Mutants of a minibinder against SarZ

A histidine on a helix of the target, the HTH-type transcriptional regulator SarZ from Bacilli, sat at the centre of the site. The starting design, a helical minibinder of 92 residues, met it with its first two helices and the loop between them.

Target sequence: MDLNQYWTDIYYYLHYTHGEEKVTHQMIRIMQHIDKKERVGVRDIAHLLQISQNTASEHMKRLIQKGYVEKGRDPKDERKVVLSLTPNGKNILFHHTSLDEKKLEAVYTHLSKEEQAMIEAAFRRLSEEAKRCFSS

Starting binder: SDGDGPLTLGQVADLLPFKDAIEVLANLLQADGDPREIEKTLQLMIRLAKRELREAKHDPELTPRERRQDVSDYRRAIRSLRIELRRARARQ

Computed backbone of the complex, before any changes:
């Protein structure tokens, strides 16, 4: 399908320049989950990655040591440890997963408002359907 | 579980740097079950995992515990990929 070629072109040309910090896909998946969901604990990460809670805990310790993730207590249940991204973690996640807004804006200056709206609507619809099919 | 059984292709991709994981996953999607294209992607994944294994062995910023974990993970990934490579070749 041509969509895969278009997607890889878009990411290749429009992603941020990444720094020297090596960030694995697994680290990104963990951080995205923490960012997209509320009240995420180590058990949720274990389920996400289909690994034991002990292994999930080791991954979280490493992310905490790197300064990307921090532990807190669930305000609704202080017995539960919840995970959140630090400001540096949010920045790392954004830089690895987002398109560079300046590059995107430069491309958009060559597109009409109608073309921009069409692109946004198409991506919105695909995102919604992906969530529906695979979120549970 | 975390046993020593084979990893899935998604689990192997999880161990790679993000940019490489995106390339590999896109290539698997584009292959659409074609065993010749799957073989090419598996060979790429093996090369990437071997690179990561070498880097983990020599990375001065890793603690000994982190190094042992990473080396173990990449060795497991390579074994898993070789199983899948054999299966892809058998389907041709």
């Amino acid at each position: 399908m041509d969509l895969n070629q278009y997607w890889t072109d878009i990411y290749y040309y429009l992603h941020y320049t990444h720094g020297e910090e090596k960030v694995t896909h697994q680290m990104i998946r963990i951080m995205q989950h923490i960012d997209k969901k509320e009240r995420v604990g180590v058990r949720d990460i274990a389920h996400l990655l289909q690994i034991s809670q002990n292994t999930a805990s080791e991954h979280m310790k490493r992310l905490i040591q790197k300064g990307y993730v921090e532990k807190g207590r669930d305000p609704k249940d202080e017995r539960k440890v919840v995970l959140s991204l630090t400001p540096n973690g949010k920045n790392i996640l954004f830089h690895h997963t987002s398109l560079d807004e300046k590059k995107l804006e430069a491309v958009y200056t060559h597109l009409s408002k109608e073309e921009q709206a069409m692109i946004e609507a198409a991506f919105r619809r695909l995102s919604e359907e992906a969530k529906r099919c695979f979120s549970s | 579980s975390d046993g020593d059984g084979p990893l899935t292709l998604g689990q192997v991709a999880d161990l790679l740097p993000f940019k490489d994981a995106i390339e590999v996953l896109a290539n698997l999607l584009q292959a659409d079950g074609d065993p010749r294209e799957i073989e090419k992607t598996l060979q790429l994944m093996i090369r990437l995992a071997k690179r990561e294994l070498r880097e983990a062995k020599h990375d001065p910023e890793l603690t000994p515990r982190e190094r042992r974990q990473d080396v173990s993970d990449y060795r497991r990934a390579i074994r898993s990929l070789r199983i899948e490579l054999r299966r892809a070749r058998a389907r041709q």

All structures here were predicted by computer, and each outcome was calculated from the modelled interface rather than measured. Each mutant was compared with the parent sequence, meaning the best design up to that point.

1. D14Y replaced Asp14 in binder helix 1, which formed a salt bridge with target Arg29, a hydrogen bond to His25 and a backbone hydrogen bond with Gln26. The predicted binding outlook was negative, and Asp14 stayed. The mutant could not be placed reliably on the target. A bulky, neutral tyrosine presumably could not replace a small carboxylate paired with arginine.

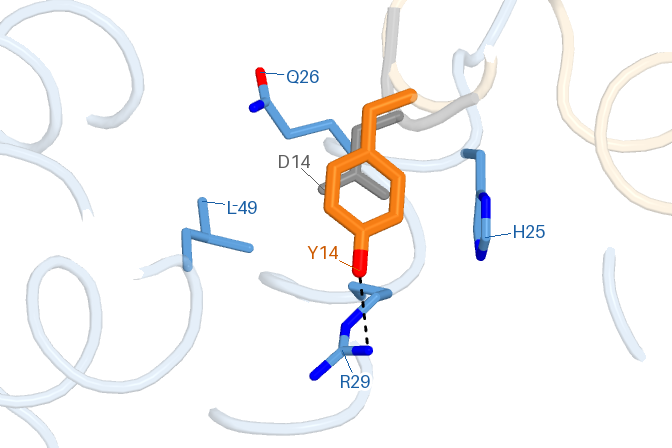
D14Y beside target His25, Gln26 and Arg29, with the old side chain in gray, the new one in orange and target residues in blue. Here and below, any dashes link polar atoms that lie close in one sampled model; the text follows the consensus of the predictions, so the two can differ.

2. F18I was examined in binder helix 2, where Phe18 lay against target Tyr11, His25, Ile28, His96 and Thr97 and shared a backbone hydrogen bond with Val23. Predicted binding was greatly diminished, and the mutation was dropped. No dependable complex emerged. Isoleucine branches right beside the backbone, so it may have fitted this pocket poorly or disturbed the bond to target Val23.

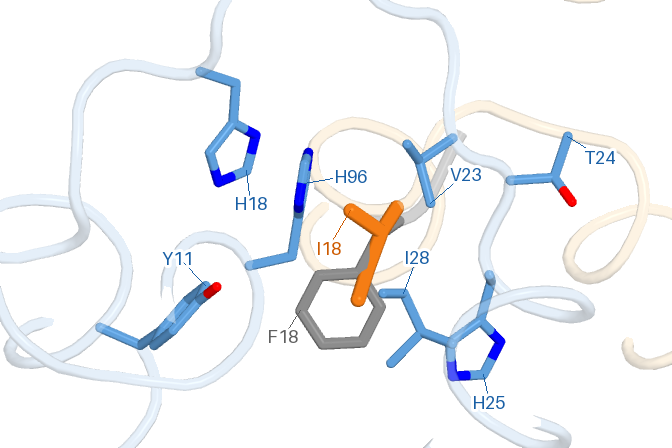
F18I among target Tyr11, His18, Val23, His25, Ile28 and His96.

3. A88V enlarged Ala88 in binder helix 4, which had no lasting contact with the target. With it included, the binder was expected to track the parent sequence closely, and it was not adopted. Valine did not engage the target either, which probably explained the indifference.

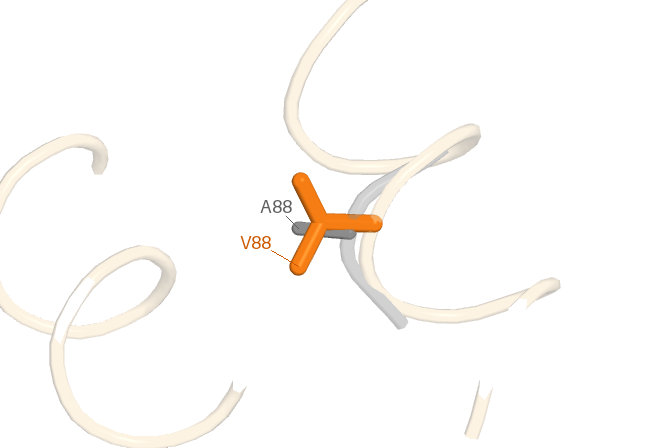
A88V, with the old binder laid onto the new pose and no target residue near enough to draw.

4. R65P removed Arg65 of binder helix 4, the salt-bridge partner of target Glu58. Computed binding was flat against the parent sequence, and Arg65 was retained. Proline made no consistent target contact. The bridge apparently contributed little, and proline may have been tolerated because it fell near the start of the helix, where its missing amide hydrogen matters least.

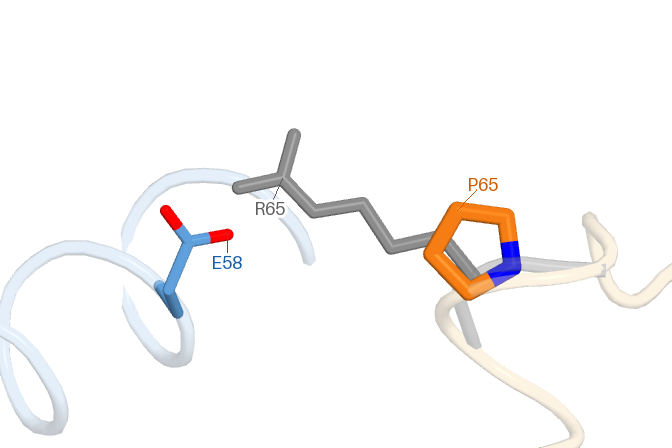
R65P with target Glu58.

5. D70L replaced Asp70, also in binder helix 4, which formed a salt bridge with target Arg62. For this mutant the predicted affinity declined, so Asp70 remained. Its position on the target was uncertain. Leucine likely left the arginine without a useful countercharge.

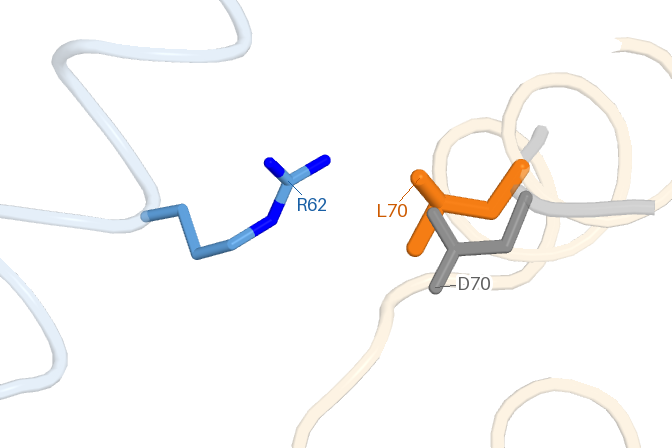
D70L with target Arg62.

6. L62F changed Leu62, in the binder loop before helix 4, which only grazed target Arg62. Against the parent sequence it was predicted to lose on binding, and it was set aside. The complex was too poorly defined to read, and the old residue's faint contact did not explain the loss.

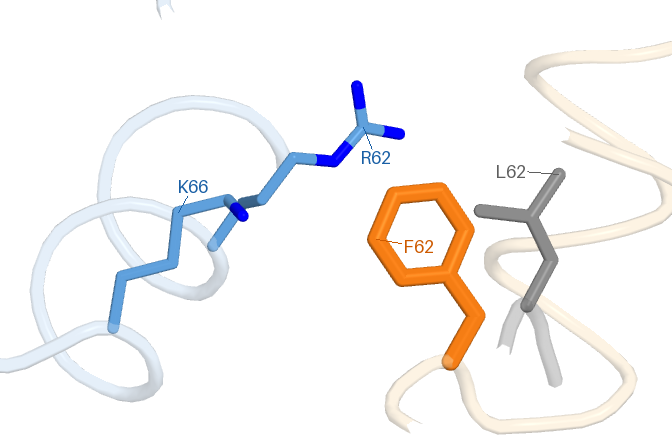
L62F with target Arg62 and Lys66.

7. E66I replaced Glu66 of binder helix 4, which rested against target Arg62. The modelled binding outlook was unfavorable, and Glu66 stayed. No trustworthy binding arrangement was found. A branched hydrocarbon probably suited the charged arginine less well than a flexible, polar side chain did.

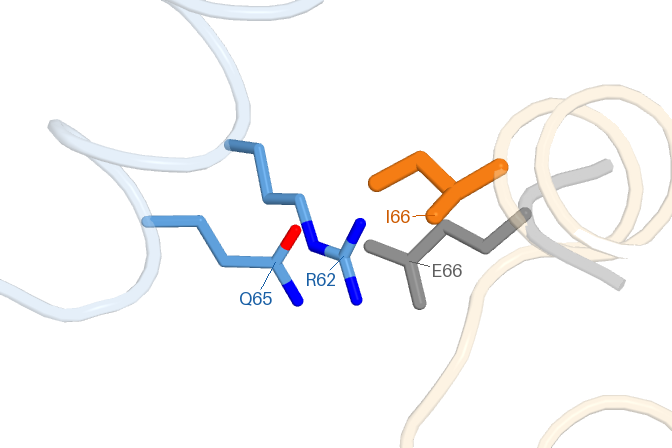
E66I with target Arg62 and Gln65.

8. A26H was examined in binder helix 2, where Ala26 just reached target Thr8. Predicted binding was enhanced, and this mutant became the parent sequence. The histidine lay against target Thr8, Asp9 and Tyr12 and hydrogen-bonded to Asp9, while binder Leu29 gained contact with target Thr8. The ring seemed to fill space that alanine had left empty, while also giving the aspartate a polar partner.

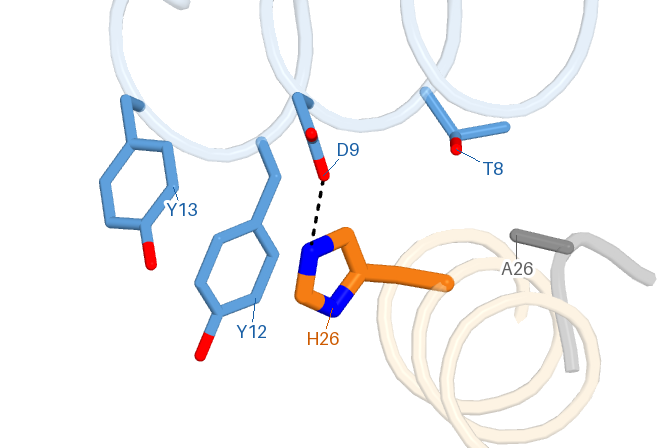
A26H with target Thr8, Asp9, Tyr12 and Tyr13.

9. L15P altered Leu15 at the end of binder helix 1, which lightly brushed target Thr24. With it included, the binder was expected to fall far short of the parent sequence, and it was discarded. The mutant had no reliable placement. Its flanking residues, binder Asp14 and Leu16, had made backbone hydrogen bonds with target Gln26 and His25, so the rigid proline plausibly distorted the stretch of backbone that held those bonds in line.

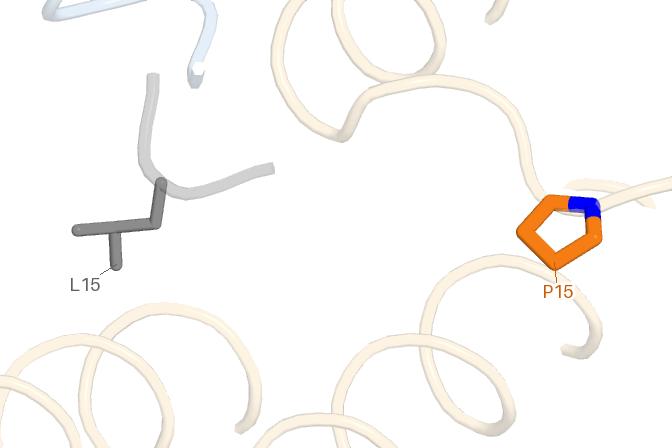
L15P, with the mutant laid onto the earlier design's pose and no target residue near enough to draw.

10. L29V shortened Leu29 of binder helix 2, which at this stage contacted target Gln5 and Thr8. Computed binding went up against the parent sequence, and the mutation was carried forward. Valine touched the same residues, so the contacts did not account for the gain. The smaller side chain may simply have sat more comfortably against the target helix.

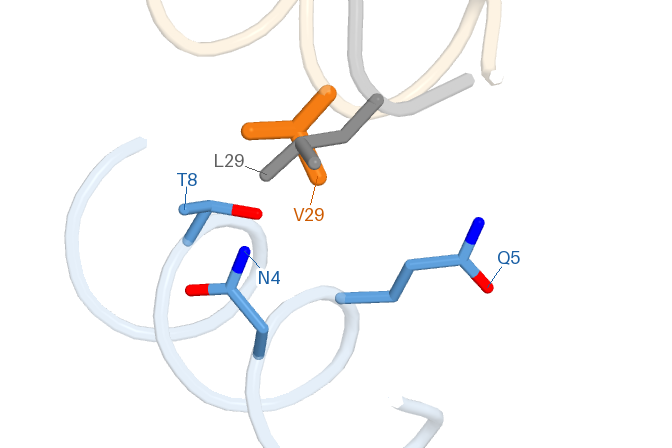
L29V with target Asn4, Gln5 and Thr8.

11. Q11L replaced Gln11 in binder helix 1, which had marginal contact with target Gln50. For this mutant the predicted affinity fell, and Gln11 was kept. Leucine had no persistent partner on the target. A polar residue may suit this edge better, although so faint a contact was a thin explanation.

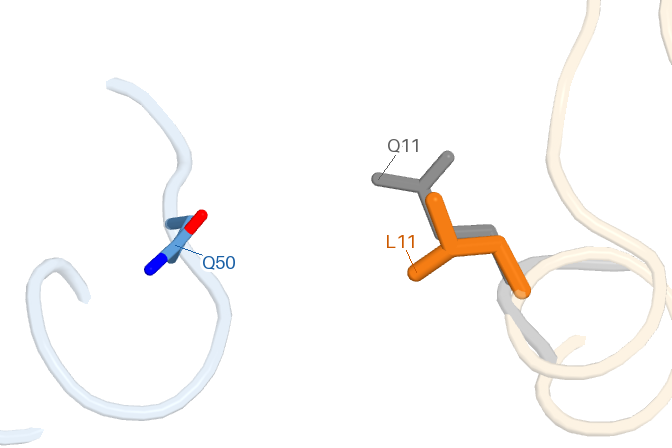
Q11L with target Gln50.

12. F18N changed binder Phe18 in helix 2, then surrounded by target Tyr11, His18, His25, Ile28 and His96 and bonded through its backbone to Val23. Against the parent sequence it was predicted to win on binding, and it was adopted. Asparagine kept the backbone bond, stayed against target His25 and Ile28, and added hydrogen bonds to His25 and His96. Elsewhere, binder Ile22 reached target His15, binder Val29 reached target Asn4, and binder Gln30 hydrogen-bonded to the backbone of target Gln5, while binder Asp14 lost its hydrogen bond to target His25. Read alongside F18I, which was made in an earlier parent sequence, this suggested that the histidine-lined pocket rewarded well-placed hydrogen bonds more than hydrophobicity alone.

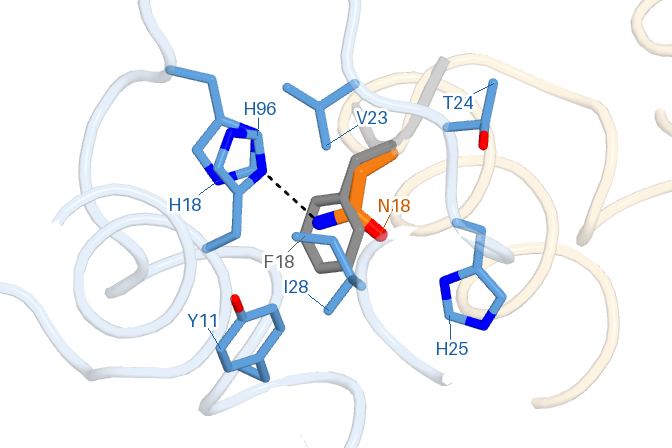
F18N among target Tyr11, His18, Val23, His25, Ile28 and His96.

13. E23I+L25P changed two residues of binder helix 2: Glu23, which lay against target Tyr12, and Leu25, which lay against target His25. The predicted binding outlook was negative, and neither mutation was kept. The isoleucine scarcely reached target Tyr12, and the proline only skimmed target Thr8. Binder Ile22 also lost target Tyr12, and binder Val29 lost target Asn4 and Thr8. Losses along the helix were consistent with a proline kink, but the two mutations were not tested separately.

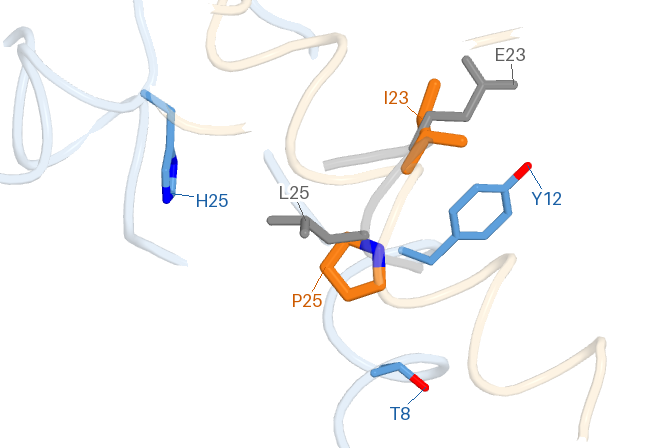
E23I+L25P with target Thr8, Tyr12 and His25.

14. L16H+D32Q was examined in the binder's loops, where Leu16 shared a backbone hydrogen bond with target His25 and Asp32 grazed target Gln5. Modelled binding was diminished, and the pair was dropped. The histidine preserved the backbone bond, the glutamine contacted and hydrogen-bonded to target Gln5, and binder Asn18 gained contact with target His18. However, binder Gln30 lost its hydrogen bonds to target Thr8 and the Gln5 backbone. The new contacts may have displaced more useful ones, though neither mutation could be blamed alone.

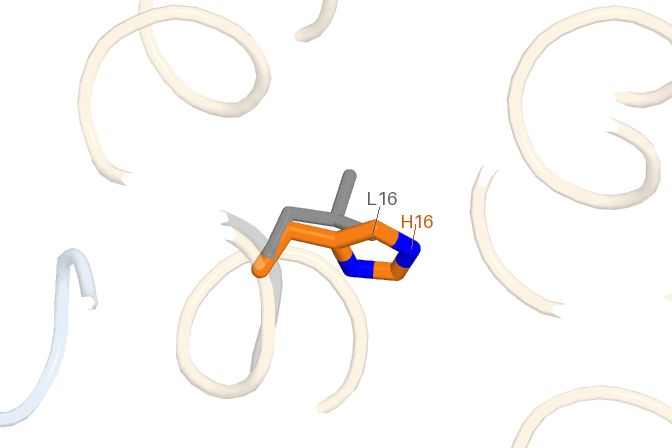
L16H, with no target residue near enough to draw.

15. E66Q neutralized Glu66 of binder helix 4, which by then both touched target Arg62 and formed a salt bridge with it. With it included, the binder was expected to match the parent sequence closely, and Glu66 stayed. Glutamine remained against target Arg62 and traded the bridge for a hydrogen bond to target Gln65. Together with E66I, this implied that a long, polar side chain mattered more here than the charge.

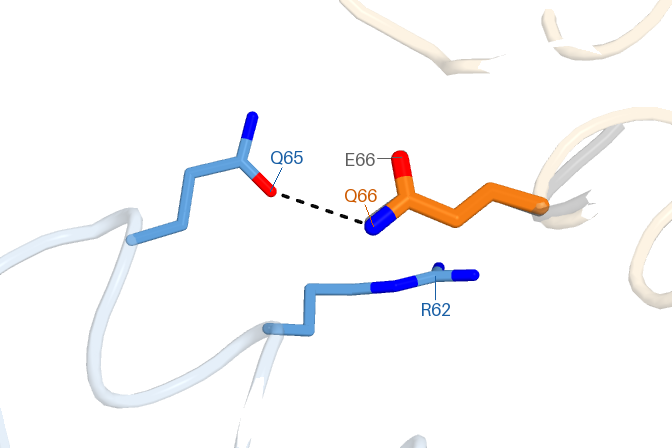
E66Q with target Arg62 and Gln65.

16. L25Q replaced Leu25 in binder helix 2, which contacted target His25. Computed binding was level with the parent sequence, and the mutation was not taken up. Glutamine made no stable target contact, and binder Gln30 lost its hydrogen bond to target Thr8. The leucine's contact thus appeared dispensable, suggesting that E23I+L25P had suffered from the proline itself or from the change at binder position 23.

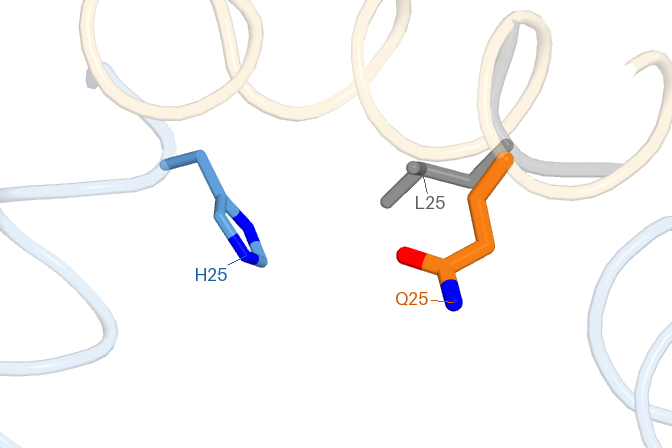
L25Q with target His25.

17. A13I+L62W enlarged Ala13 in binder helix 1, which just brushed target His25, and binder loop residue Leu62, which by then had no regular target contact. Against the parent sequence the pair was predicted to win on binding, and both were kept. The isoleucine settled against target His25, and the tryptophan lay across target Arg62, Gln65 and Lys66. Binder Glu61 gained a salt bridge with target Lys66 and a backbone hydrogen bond to Gln65, but also approached the like-charged target Glu21. Binder Arg65 lost its packing against target Glu58, and binder Glu66 lost its salt bridge with target Arg62. The added surface contact probably outweighed these costs, though neither mutation was isolated. Since L62F had fared worse in an earlier parent sequence, an aromatic ring alone did not seem sufficient, and the larger indole, the isoleucine or the intervening mutations could have made the difference.

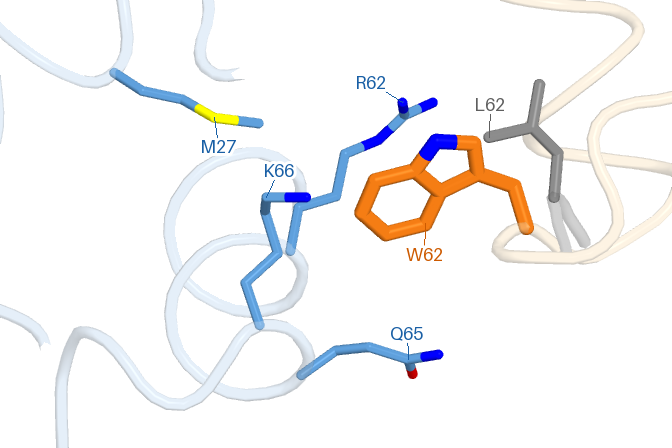
L62W with target Met27, Arg62, Gln65 and Lys66.

The best design overall was A13I+F18N+A26H+L29V+L62W. It was predicted to bind far better than the start, and its interface was modelled with confidence.

Final binder: SDGDGPLTLGQVIDLLPNKDAIEVLHNLVQADGDPREIEKTLQLMIRLAKRELREAKHDPEWTPRERRQDVSDYRRAIRSLRIELRRARARQ

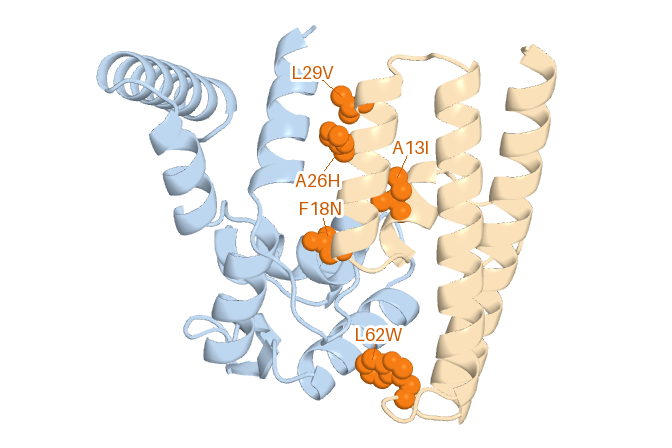
The whole final complex, with the target in pale blue, the binder in pale orange and the side chains that differ from the start as orange spheres.

The predictions favored a binder anchored around target His25, with binder positions 14, 16 and 18 making backbone hydrogen bonds to target Gln26, His25 and Val23. Within that anchor they preferred aspartate at 14, facing target Arg29, and asparagine at 18, linking target His25 and His96. Along binder helix 2 they favored histidine at 26, reaching target Asp9 and Tyr12, and a compact valine at 29, with Gln30 supplying hydrogen bonds nearby. Facing target Arg62, they favored an acid at binder position 70 and a long, polar residue at 66. Binder Ile13 and Trp62 were supported only as a pair.

The predictions disfavored tyrosine at binder position 14, proline at 15, isoleucine at 18, phenylalanine at 62 in the starting design, and aliphatic replacements for the polar residues at 11, 66 and 70. They also went against E23I+L25P and L16H+D32Q. Binder Leu25, Arg65 and Ala88 each tolerated a substitution with little predicted change in binding.